Redesigning a nanobody against a plasmid stabilization protein

A phenylalanine juts from a helix of the plasmid stabilization protein from the Rhizobium/Agrobacterium group, offering a greasy ring just one turn away from a charged glutamate. That mix of hydrophobic and acidic side chains was typical of the site addressed here by a nanobody, or single antibody domain. A script chose substitutions in the nanobody, and each mutant was built on the best design so far and compared with it. All structures and effects on binding were computed, and none was checked by experiment.

Target sequence: MERLPVEYRPEAVDDIEQLFSYILETSFDAVTAARFIDRVFERCEKIGDAPFGGVSRDDLGPGIRSVPFERKAVILYAVRDRTVWITNIFSGRRDYATLLRQTPTDE

Starting nanobody: QLQLVESGGGLVQAGGSMRLSCAASGTDDFLTWGWHRQAPGKQRELVAKILFGIKAYDDSVKGRFTISRDNTKNTVYLQMNSLKVEDTAVYYCAARSADDVNGIYWGQGTQVTVSS

This is the structural model for those sequences.
């Protein structure tokens, strides 16, 4: 199976930026935070090698898929026009709560 | 005081090209750079963002605009091709410091006008 190109939504870049900031604040080490971003990037790029290997998450949006990342995080993406679109990167502590808030369940 | 200064704006015909530049005064390290725009009567919107080598674009400009950075000059660029009248706006440069997670800096903006 041929690799698909991987592109990033602005929301995914925002999520990566927030993760960088969180790690920098808690580790006090910019090298550790930068290495984490490298690992996020590497994992996202590997989705292009197996675009349909992720778990379907149509509950989060049409065509959304997920793959786990480092026990605590989930990468969300969609395949459209033969391209992998990285939409979000959520962690279990913070981003599952954000994910639930995106669902209209007030009332 | 750190300042972001945009340049390169002006008047251009539809279908034309233009390159915007944004240079930071000083030697700060920036984590994220971005371009935003605001048309008259509309809210400011993201155009493009770059974090390390990771680039993202608003759907309205994908394939036409390219963001890039030159770390040796503390400068970010926006190459705008195939310009449309709806691209007319004030374009703002933004940057977030690597050392101050609350520190988002904005330029004063440069006008881009696309005539048909």
């Amino acid at each position: 199976m041929e690799r698909l190109p991987v592109e990033y939504r602005p929301e995914a870049v925002d999520d990566i930026e927030q993760l960088f900031s969180y790690i920098l604040e808690t580790s006090f080490d910019a090298v550790t935070a930068a290495r984490f971003i490298d690992r996020v990037f590497e994992r996202c790029e590997k989705i292009g090698d197996a675009p349909f290997g992720g778990v379907s998450r149509d509950d989060l949006g049409p065509g959304i898929r997920s793959v786990p990342f480092e026990r605590k995080a989930v990468i969300l993406y969609a395949v459209r026009d033969r391209t992998v679109w990285i939409t979000n990167i959520f962690s279990g502590r913070r981003d599952y709560a954000t994910l639930l808030r995106q669902t209209p369940t007030d009332e | 005081q750190l300042q972001l200064v945009e340049s390169g704006g002006g008047l251009v015909q539809a279908g034309g090209s233009m390159r915007l530049s944004c240079a930071a005064s000083g030697t700060d390290d920036f984590l994220t750079w971005g371009w935003h725009r605001q048309a008259p009567g509309k809210q400011r919107e993201l155009v493009a963002k770059i974090l390390f080598g990771i680039k993202a674009y608003d759907d309205s400009v994908k394939g036409r605009f390219t963001i890039s950075r030159d770390n040796t000059k503390n400068t970010v660029y926006l190459q705008m091709n195939s310009l449309k009248v709806e691209d007319t706006a004030v374009y703002y440069c933004a940057a977030r410091s690597a050392d101050d997670v609350n520190g988002i800096y904005w330029g004063q903006g440069t006008q881009v006008t696309v005539s048909s």

Residues are numbered sequentially along each chain, without an antibody numbering scheme. In the starting model, the target's ring, Phe20, touched the nanobody's Leu31 and Phe52, in the binding loops CDR1 and CDR2. The nearby target Glu17 took a hydrogen bond from Thr32 and formed a salt bridge with Arg96 in CDR3. The nanobody's Lys49 paired with target Asp14, while its framework reached the target's Glu7, Arg9, Pro10 and Trp85.

The first mutant was Leu31Trp + Ala56Val + Tyr57Asp, and predicted affinity fell sharply. In CDR1, Leu31 had rested against target Glu17 and Phe20. In CDR2, Ala56 had sat on target Pro10, while Tyr57 only grazed Arg9 and Pro10. The mutant could not be placed reliably on the target, so there were no new contacts to read. Extra bulk at 31 or 56, or the new charge at 57, may have been responsible, but their effects could not be separated.

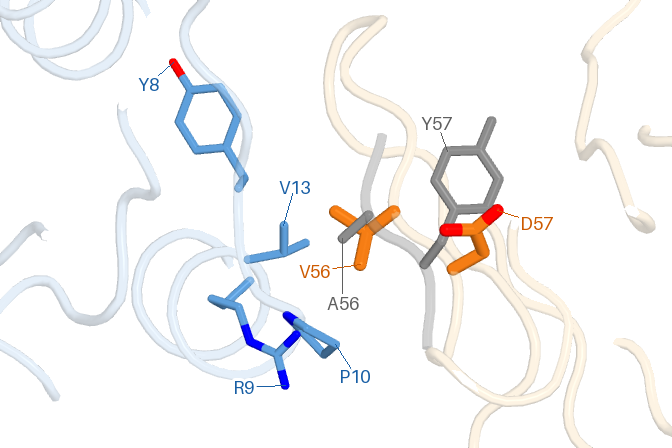
Ala56Val + Tyr57Asp near target Arg9 and Pro10, with old side chains in gray, new ones in orange and target residues in blue. The close-ups each come from a single predicted structure, whose polar contacts are dashed; only those that persist from model to model count as bonds in the text.

With Leu31Asp alone, the modelled interface deteriorated. The aspartate still touched target Phe20 but no longer Glu17, and elsewhere the nanobody's Leu51 and Val101 lost their respective contacts with target Val13 and Ser21. A carboxylate is probably a poor neighbor for both an aromatic ring and another acid, so leucine stayed.

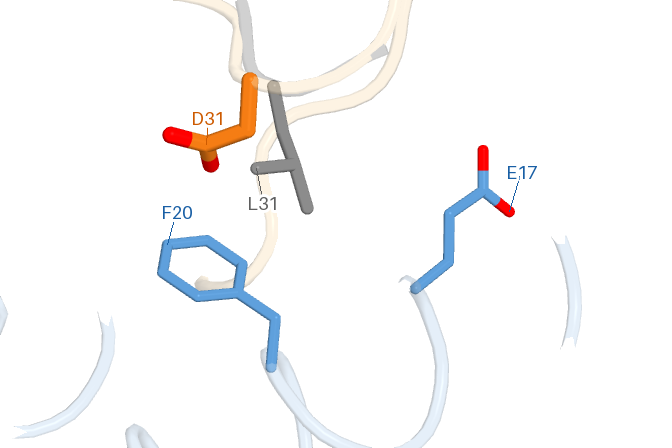
Leu31Asp beside target Glu17 and Phe20.

Next came Ala98Leu in CDR3, and predicted affinity rose. Alanine had merely brushed target Leu24, whereas leucine reached Phe20 and lay against it. In this setting, the longer hydrophobic side chain probably helped by covering more of the ring. This mutant became the best design so far.

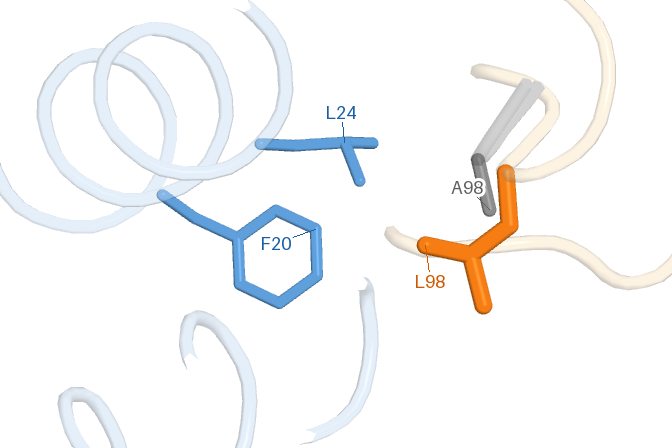
Ala98Leu with target Phe20 and Leu24.

Leu31Val + Tyr57Leu made predicted affinity fall. Like aspartate before it, the shorter valine kept target Phe20 and lost Glu17. Leucine at 57 only skimmed target Pro10, giving up the tyrosine's faint touch on Arg9. Reduced reach at 31 would fit both results, although the substitution at 57 could also have contributed. Neither was kept.

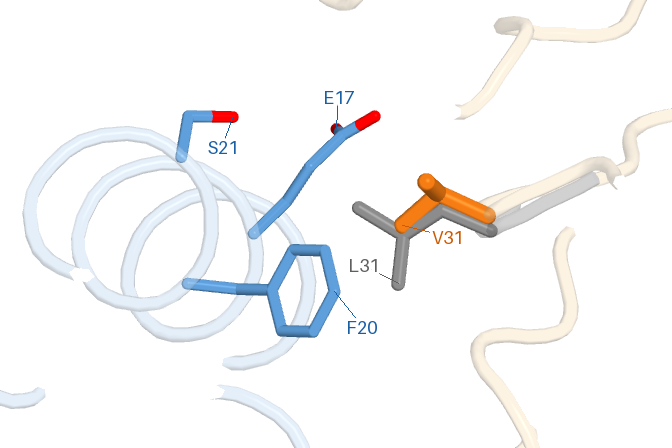
Leu31Val with target Glu17, Phe20 and Ser21.

The CDR2 pair Phe52Arg + Ile54Arg followed, and the modelled interface improved. Phe52 had touched target Phe20 and Ile37. Arginine gave up the former, kept the latter and added a salt bridge to Asp38. At 54, arginine preserved isoleucine's packing against target Tyr8 and Phe41 while pairing with Glu45. Nearby, the nanobody's Lys49 gained a salt bridge to target Glu17, and its Leu51 met Phe41.

Arginine can lay its carbon stem along a hydrophobic surface and present its charged tip to an acid at the edge, which plausibly suited this part of the target. Both arginines were carried forward, with the gain belonging to the pair.

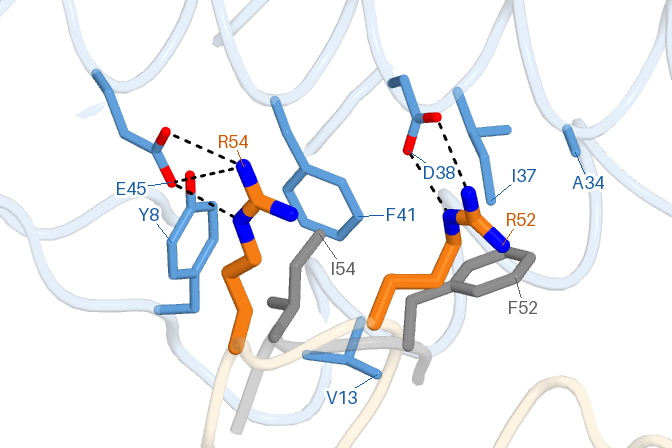
Phe52Arg + Ile54Arg among target Tyr8, Ile37, Asp38, Phe41 and Glu45.

For Lys49Ile + Arg54Phe + Leu98Met, predicted affinity fell steeply. Lys49, in CDR2, had lain against target Val13 while bridging Asp14 and Glu17, Arg54 had paired with target Glu45, and Leu98 had covered Phe20. No dependable binding arrangement emerged for the mutant. Removing two positive charges from opposite an acidic surface was a likely cause, though no single substitution could be blamed.

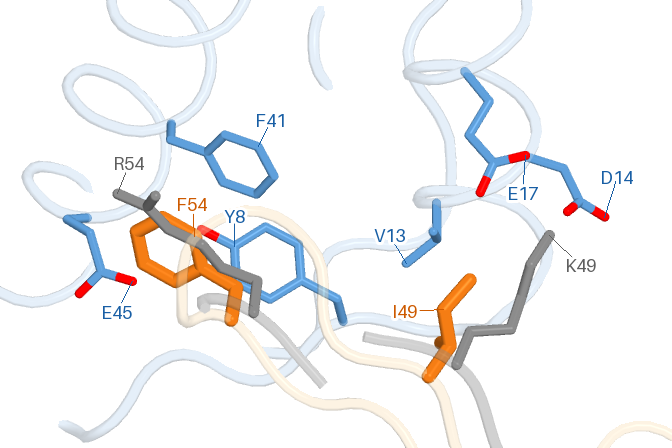
Lys49Ile and Arg54Phe with target Val13, Asp14, Glu17, Phe41 and Glu45.

Lys49His + Ala56Trp + Leu98Phe was built on the same design, and the modelled interface deteriorated severely. Again the nanobody's placement was too uncertain to yield contacts. Histidine is shorter than lysine and mostly neutral, so it would be expected to pair less well with target Asp14 and Glu17. The large rings at 56 and 98 might also have crowded target Pro10 and Phe20. All three were discarded.

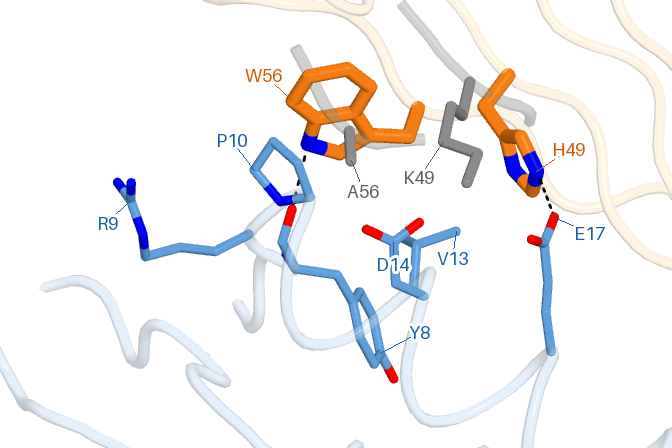
Lys49His and Ala56Trp near target Pro10, Val13, Asp14 and Glu17.

Val101Pro, in CDR3, left predicted affinity about the same. Valine had no consistent contact with the target by this stage, while proline nestled against Ser21, Leu24 and Glu25. The added contacts brought no evident benefit, a reminder that touching more of a target need not improve a design. Valine stayed.

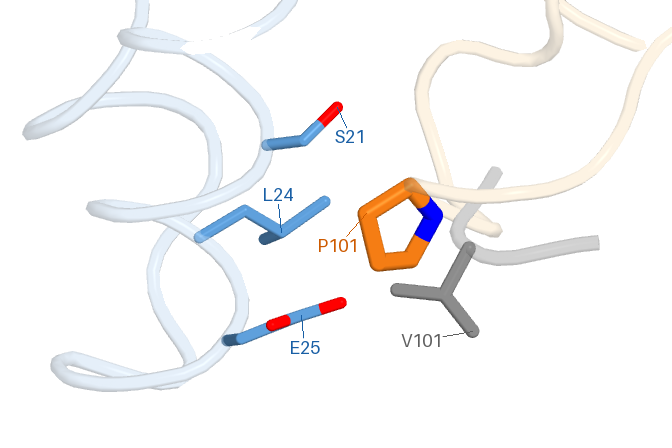
Val101Pro beside target Ser21, Leu24 and Glu25.

With Phe30Ile + Leu98Met + Val101Gln, predicted affinity rose. Position 30 in CDR1 made no stable contact with the target before or after. Methionine took over leucine's place on target Phe20, glutamine reached Leu24, and the nanobody's Arg52 now packed against its salt bridge partner, Asp38. A flexible methionine may have fitted the ring comfortably, or isoleucine may have influenced the shape of CDR1, but these modest contact changes did not identify a cause. All three substitutions entered the best design so far.

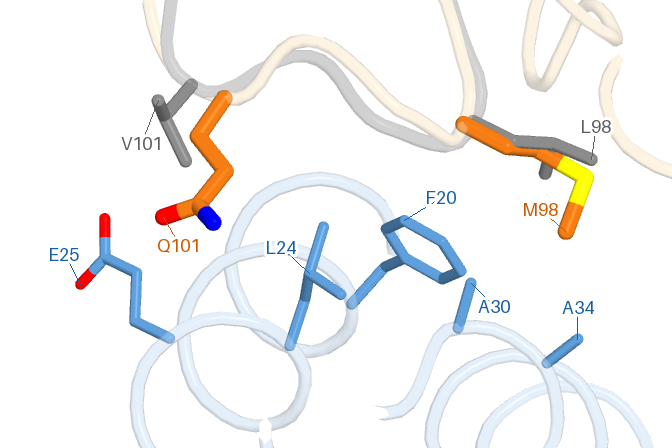
Leu98Met and Val101Gln with target Phe20, Leu24 and Glu25.

The single substitution Lys49Tyr came next, and predicted affinity fell heavily. Lysine had rested on target Val13 and formed salt bridges with Asp14 and Glu17. In the mutant, the nanobody sat differently on the target, with tyrosine against target Phe20, Ala34 and Asp38 and hydrogen bonded to the last of these. An uncharged ring cannot replace those salt bridges, and together with the earlier isoleucine and histidine mutants, this suggested that lysine's charge helped hold the nanobody in position. Lysine was kept.

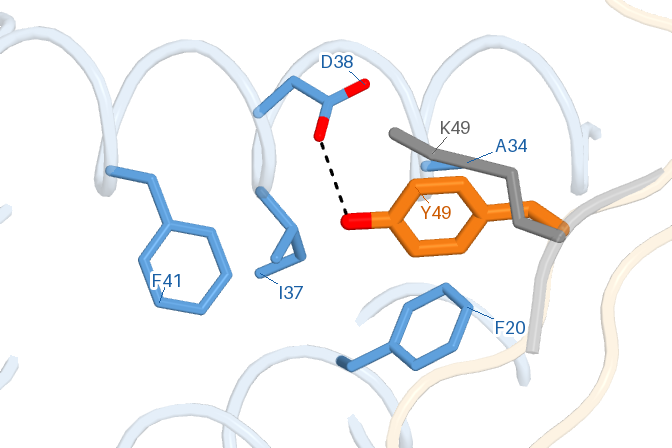
Lys49Tyr near target Phe20, Ala34 and Asp38, with the previous nanobody superimposed on the mutant.

Met98Ala + Gln101Ala produced no appreciable change in predicted affinity. Ala98 made only glancing contact with target Phe20, Leu24 and Ala30, and Ala101 traded Leu24 for Ser21 and Glu25. The extra packing of Arg52 on target Asp38 disappeared. Given the earlier gain from leucine at 98, this tolerance was not explained by the contacts, and it suggested that the value of a long side chain there depended on the surrounding residues. Methionine and glutamine were retained.

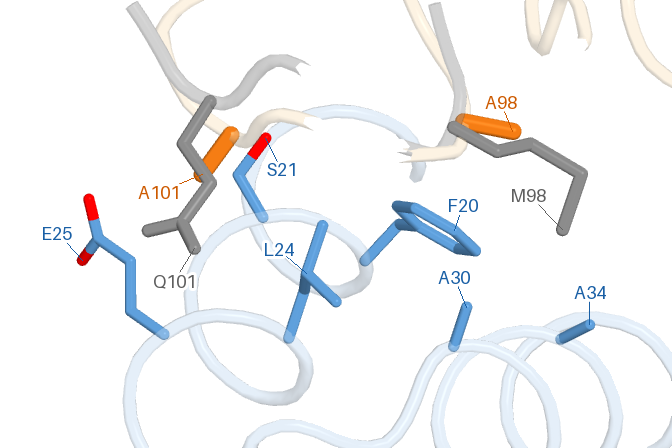
Met98Ala + Gln101Ala with target Phe20, Ser21, Leu24, Glu25 and Ala30.

After Gln101Ile, predicted affinity held steady. Isoleucine spread across target Ser21, Leu24 and Glu25, where glutamine had touched just Leu24, while the nanobody's Arg52 again lost its packing on Asp38. This end of the target helix seemed to offer little reward for a more hydrophobic partner, and the substitution was not adopted.

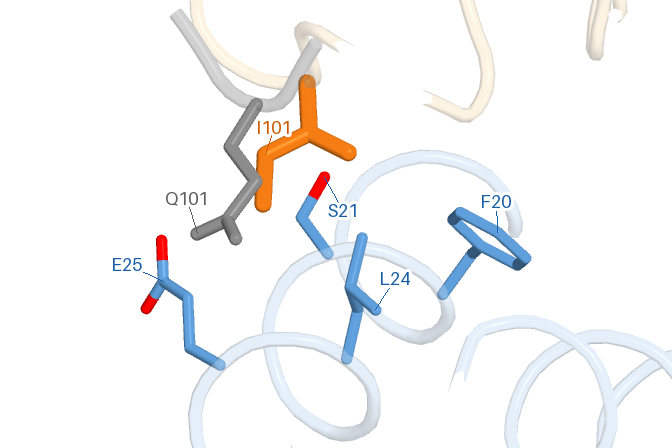
Gln101Ile near target Phe20, Ser21, Leu24 and Glu25.

Gln101Met was tried next, with predicted affinity essentially unchanged. Methionine kept the contact with target Leu24 and added Glu25. Exchanging a polar amide for a nonpolar chain of similar length made little difference, as might be expected at a rim position open to water. Glutamine remained.

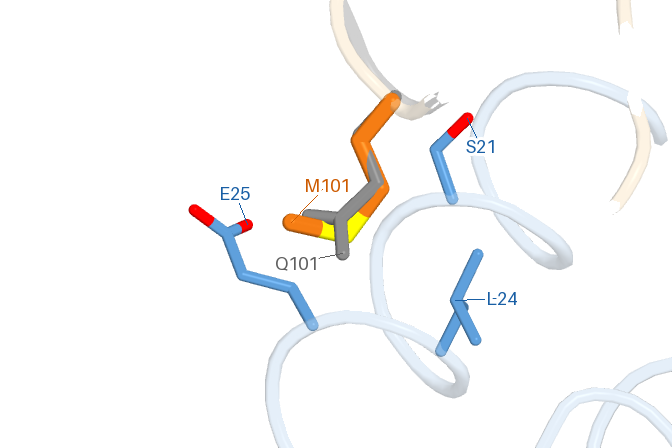
Gln101Met beside target Ser21, Leu24 and Glu25.

In CDR1, Thr32Tyr left predicted affinity roughly level. Tyrosine still leaned on target Glu17 but lost threonine's hydrogen bond to it, and the nanobody's Lys49 lost its salt bridge to the same residue. Meanwhile Leu51 gained contact with target Glu17 and Ile37, and Arg52 exchanged its packing on Asp38 for packing on Phe41. New packing may have offset the lost polar interactions. Threonine was kept.

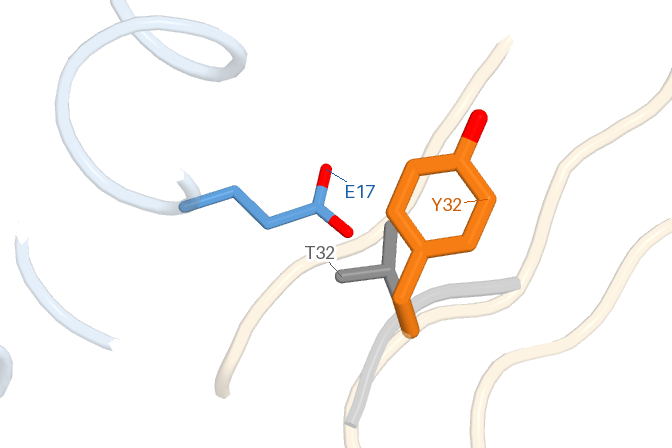
Thr32Tyr next to target Glu17.

With Arg52Tyr + Arg54Val + Gln101Pro, the modelled interface deteriorated. Tyr52 lay against target Ile37 and Phe41, and Val54 against Tyr8 and Phe41, but the salt bridges to Asp38 and Glu45 were gone. Proline touched target Phe20 and Ser21 as well as Leu24. The nanobody's Asn102 also gained a hydrogen bond to Glu25, and its Leu51 met Glu17. These additions apparently could not make up for the missing charge pairs, and the mutant was set aside.

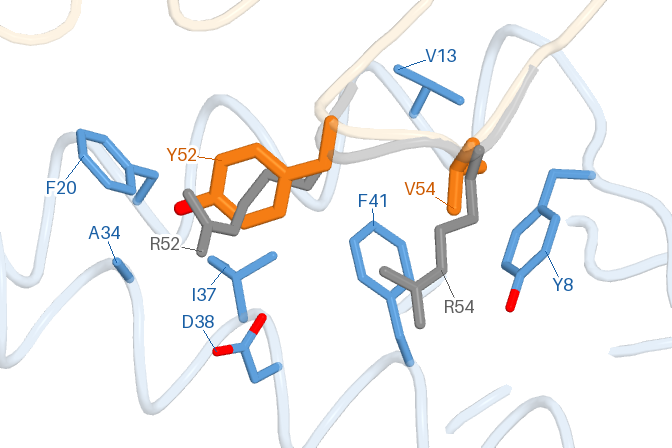
Arg52Tyr and Arg54Val among target Tyr8, Phe20, Ile37, Asp38 and Phe41.

When Arg52Tyr + Arg54Val was made with Gln101 left in place, predicted affinity fell a long way. Tyrosine and valine made the same hydrophobic contacts as in the previous mutant, and both salt bridges were again absent, suggesting that packing alone served this patch less well than packing combined with charge. The larger drop also implied that Pro101 had cushioned the loss, perhaps through the additional CDR3 contacts, even though proline had made no difference in an earlier design.

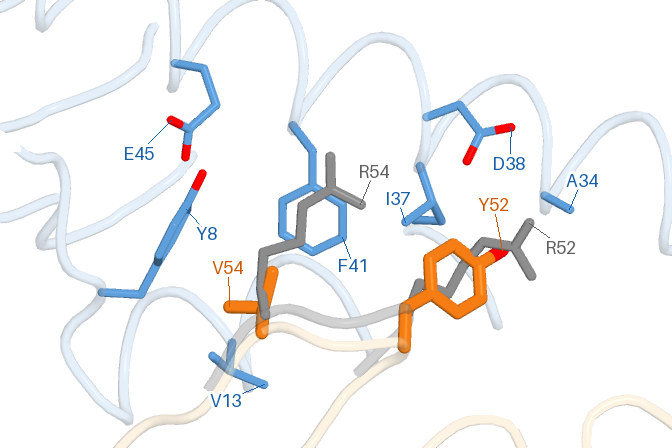
Arg52Tyr + Arg54Val with target Tyr8, Ile37, Asp38, Phe41 and Glu45.

The best design overall therefore carried Phe30Ile + Phe52Arg + Ile54Arg + Ala98Met + Val101Gln relative to the start. Its predicted affinity was far higher than the starting nanobody's, and its interface was modelled with confidence.

Final nanobody: QLQLVESGGGLVQAGGSMRLSCAASGTDDILTWGWHRQAPGKQRELVAKILRGRKAYDDSVKGRFTISRDNTKNTVYLQMNSLKVEDTAVYYCAARSMDDQNGIYWGQGTQVTVSS

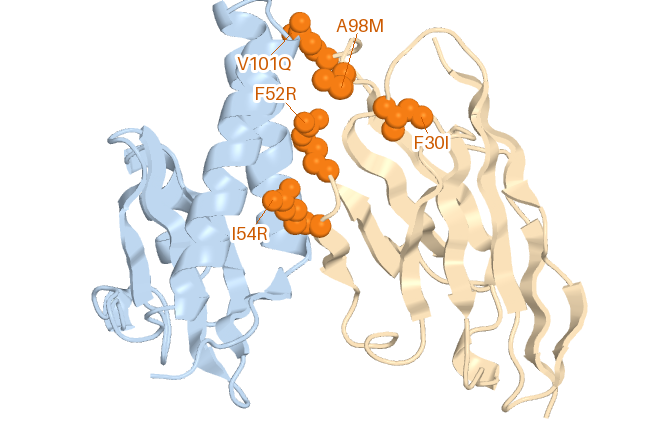
The final complex, with the target in pale blue, the nanobody in pale orange and the side chains that differ from the start as orange spheres.

Against this target, the predictions favored long, positively charged side chains that could cross a hydrophobic patch and end at an acid. The nanobody's Lys49 did so over target Val13 to Asp14 and Glu17, Arg52 over Ile37 to Asp38, and Arg54 over Tyr8 and Phe41 to Glu45. Beside target Phe20, they favored leucine at 31, with leucine or methionine at 98 suitable but not always needed. Positions 32 and 101 tolerated the alternatives tried. The nanobody's Leu46, Leu51, Asp59, Lys62 and Arg96 also formed part of the modelled interface, but were never varied.

The predictions argued against replacing Lys49, exchanging the arginine pair for uncharged residues, or putting an acid at 31. A small residue at 56, facing target Pro10, looked the safer choice, although larger ones were only tried alongside other substitutions.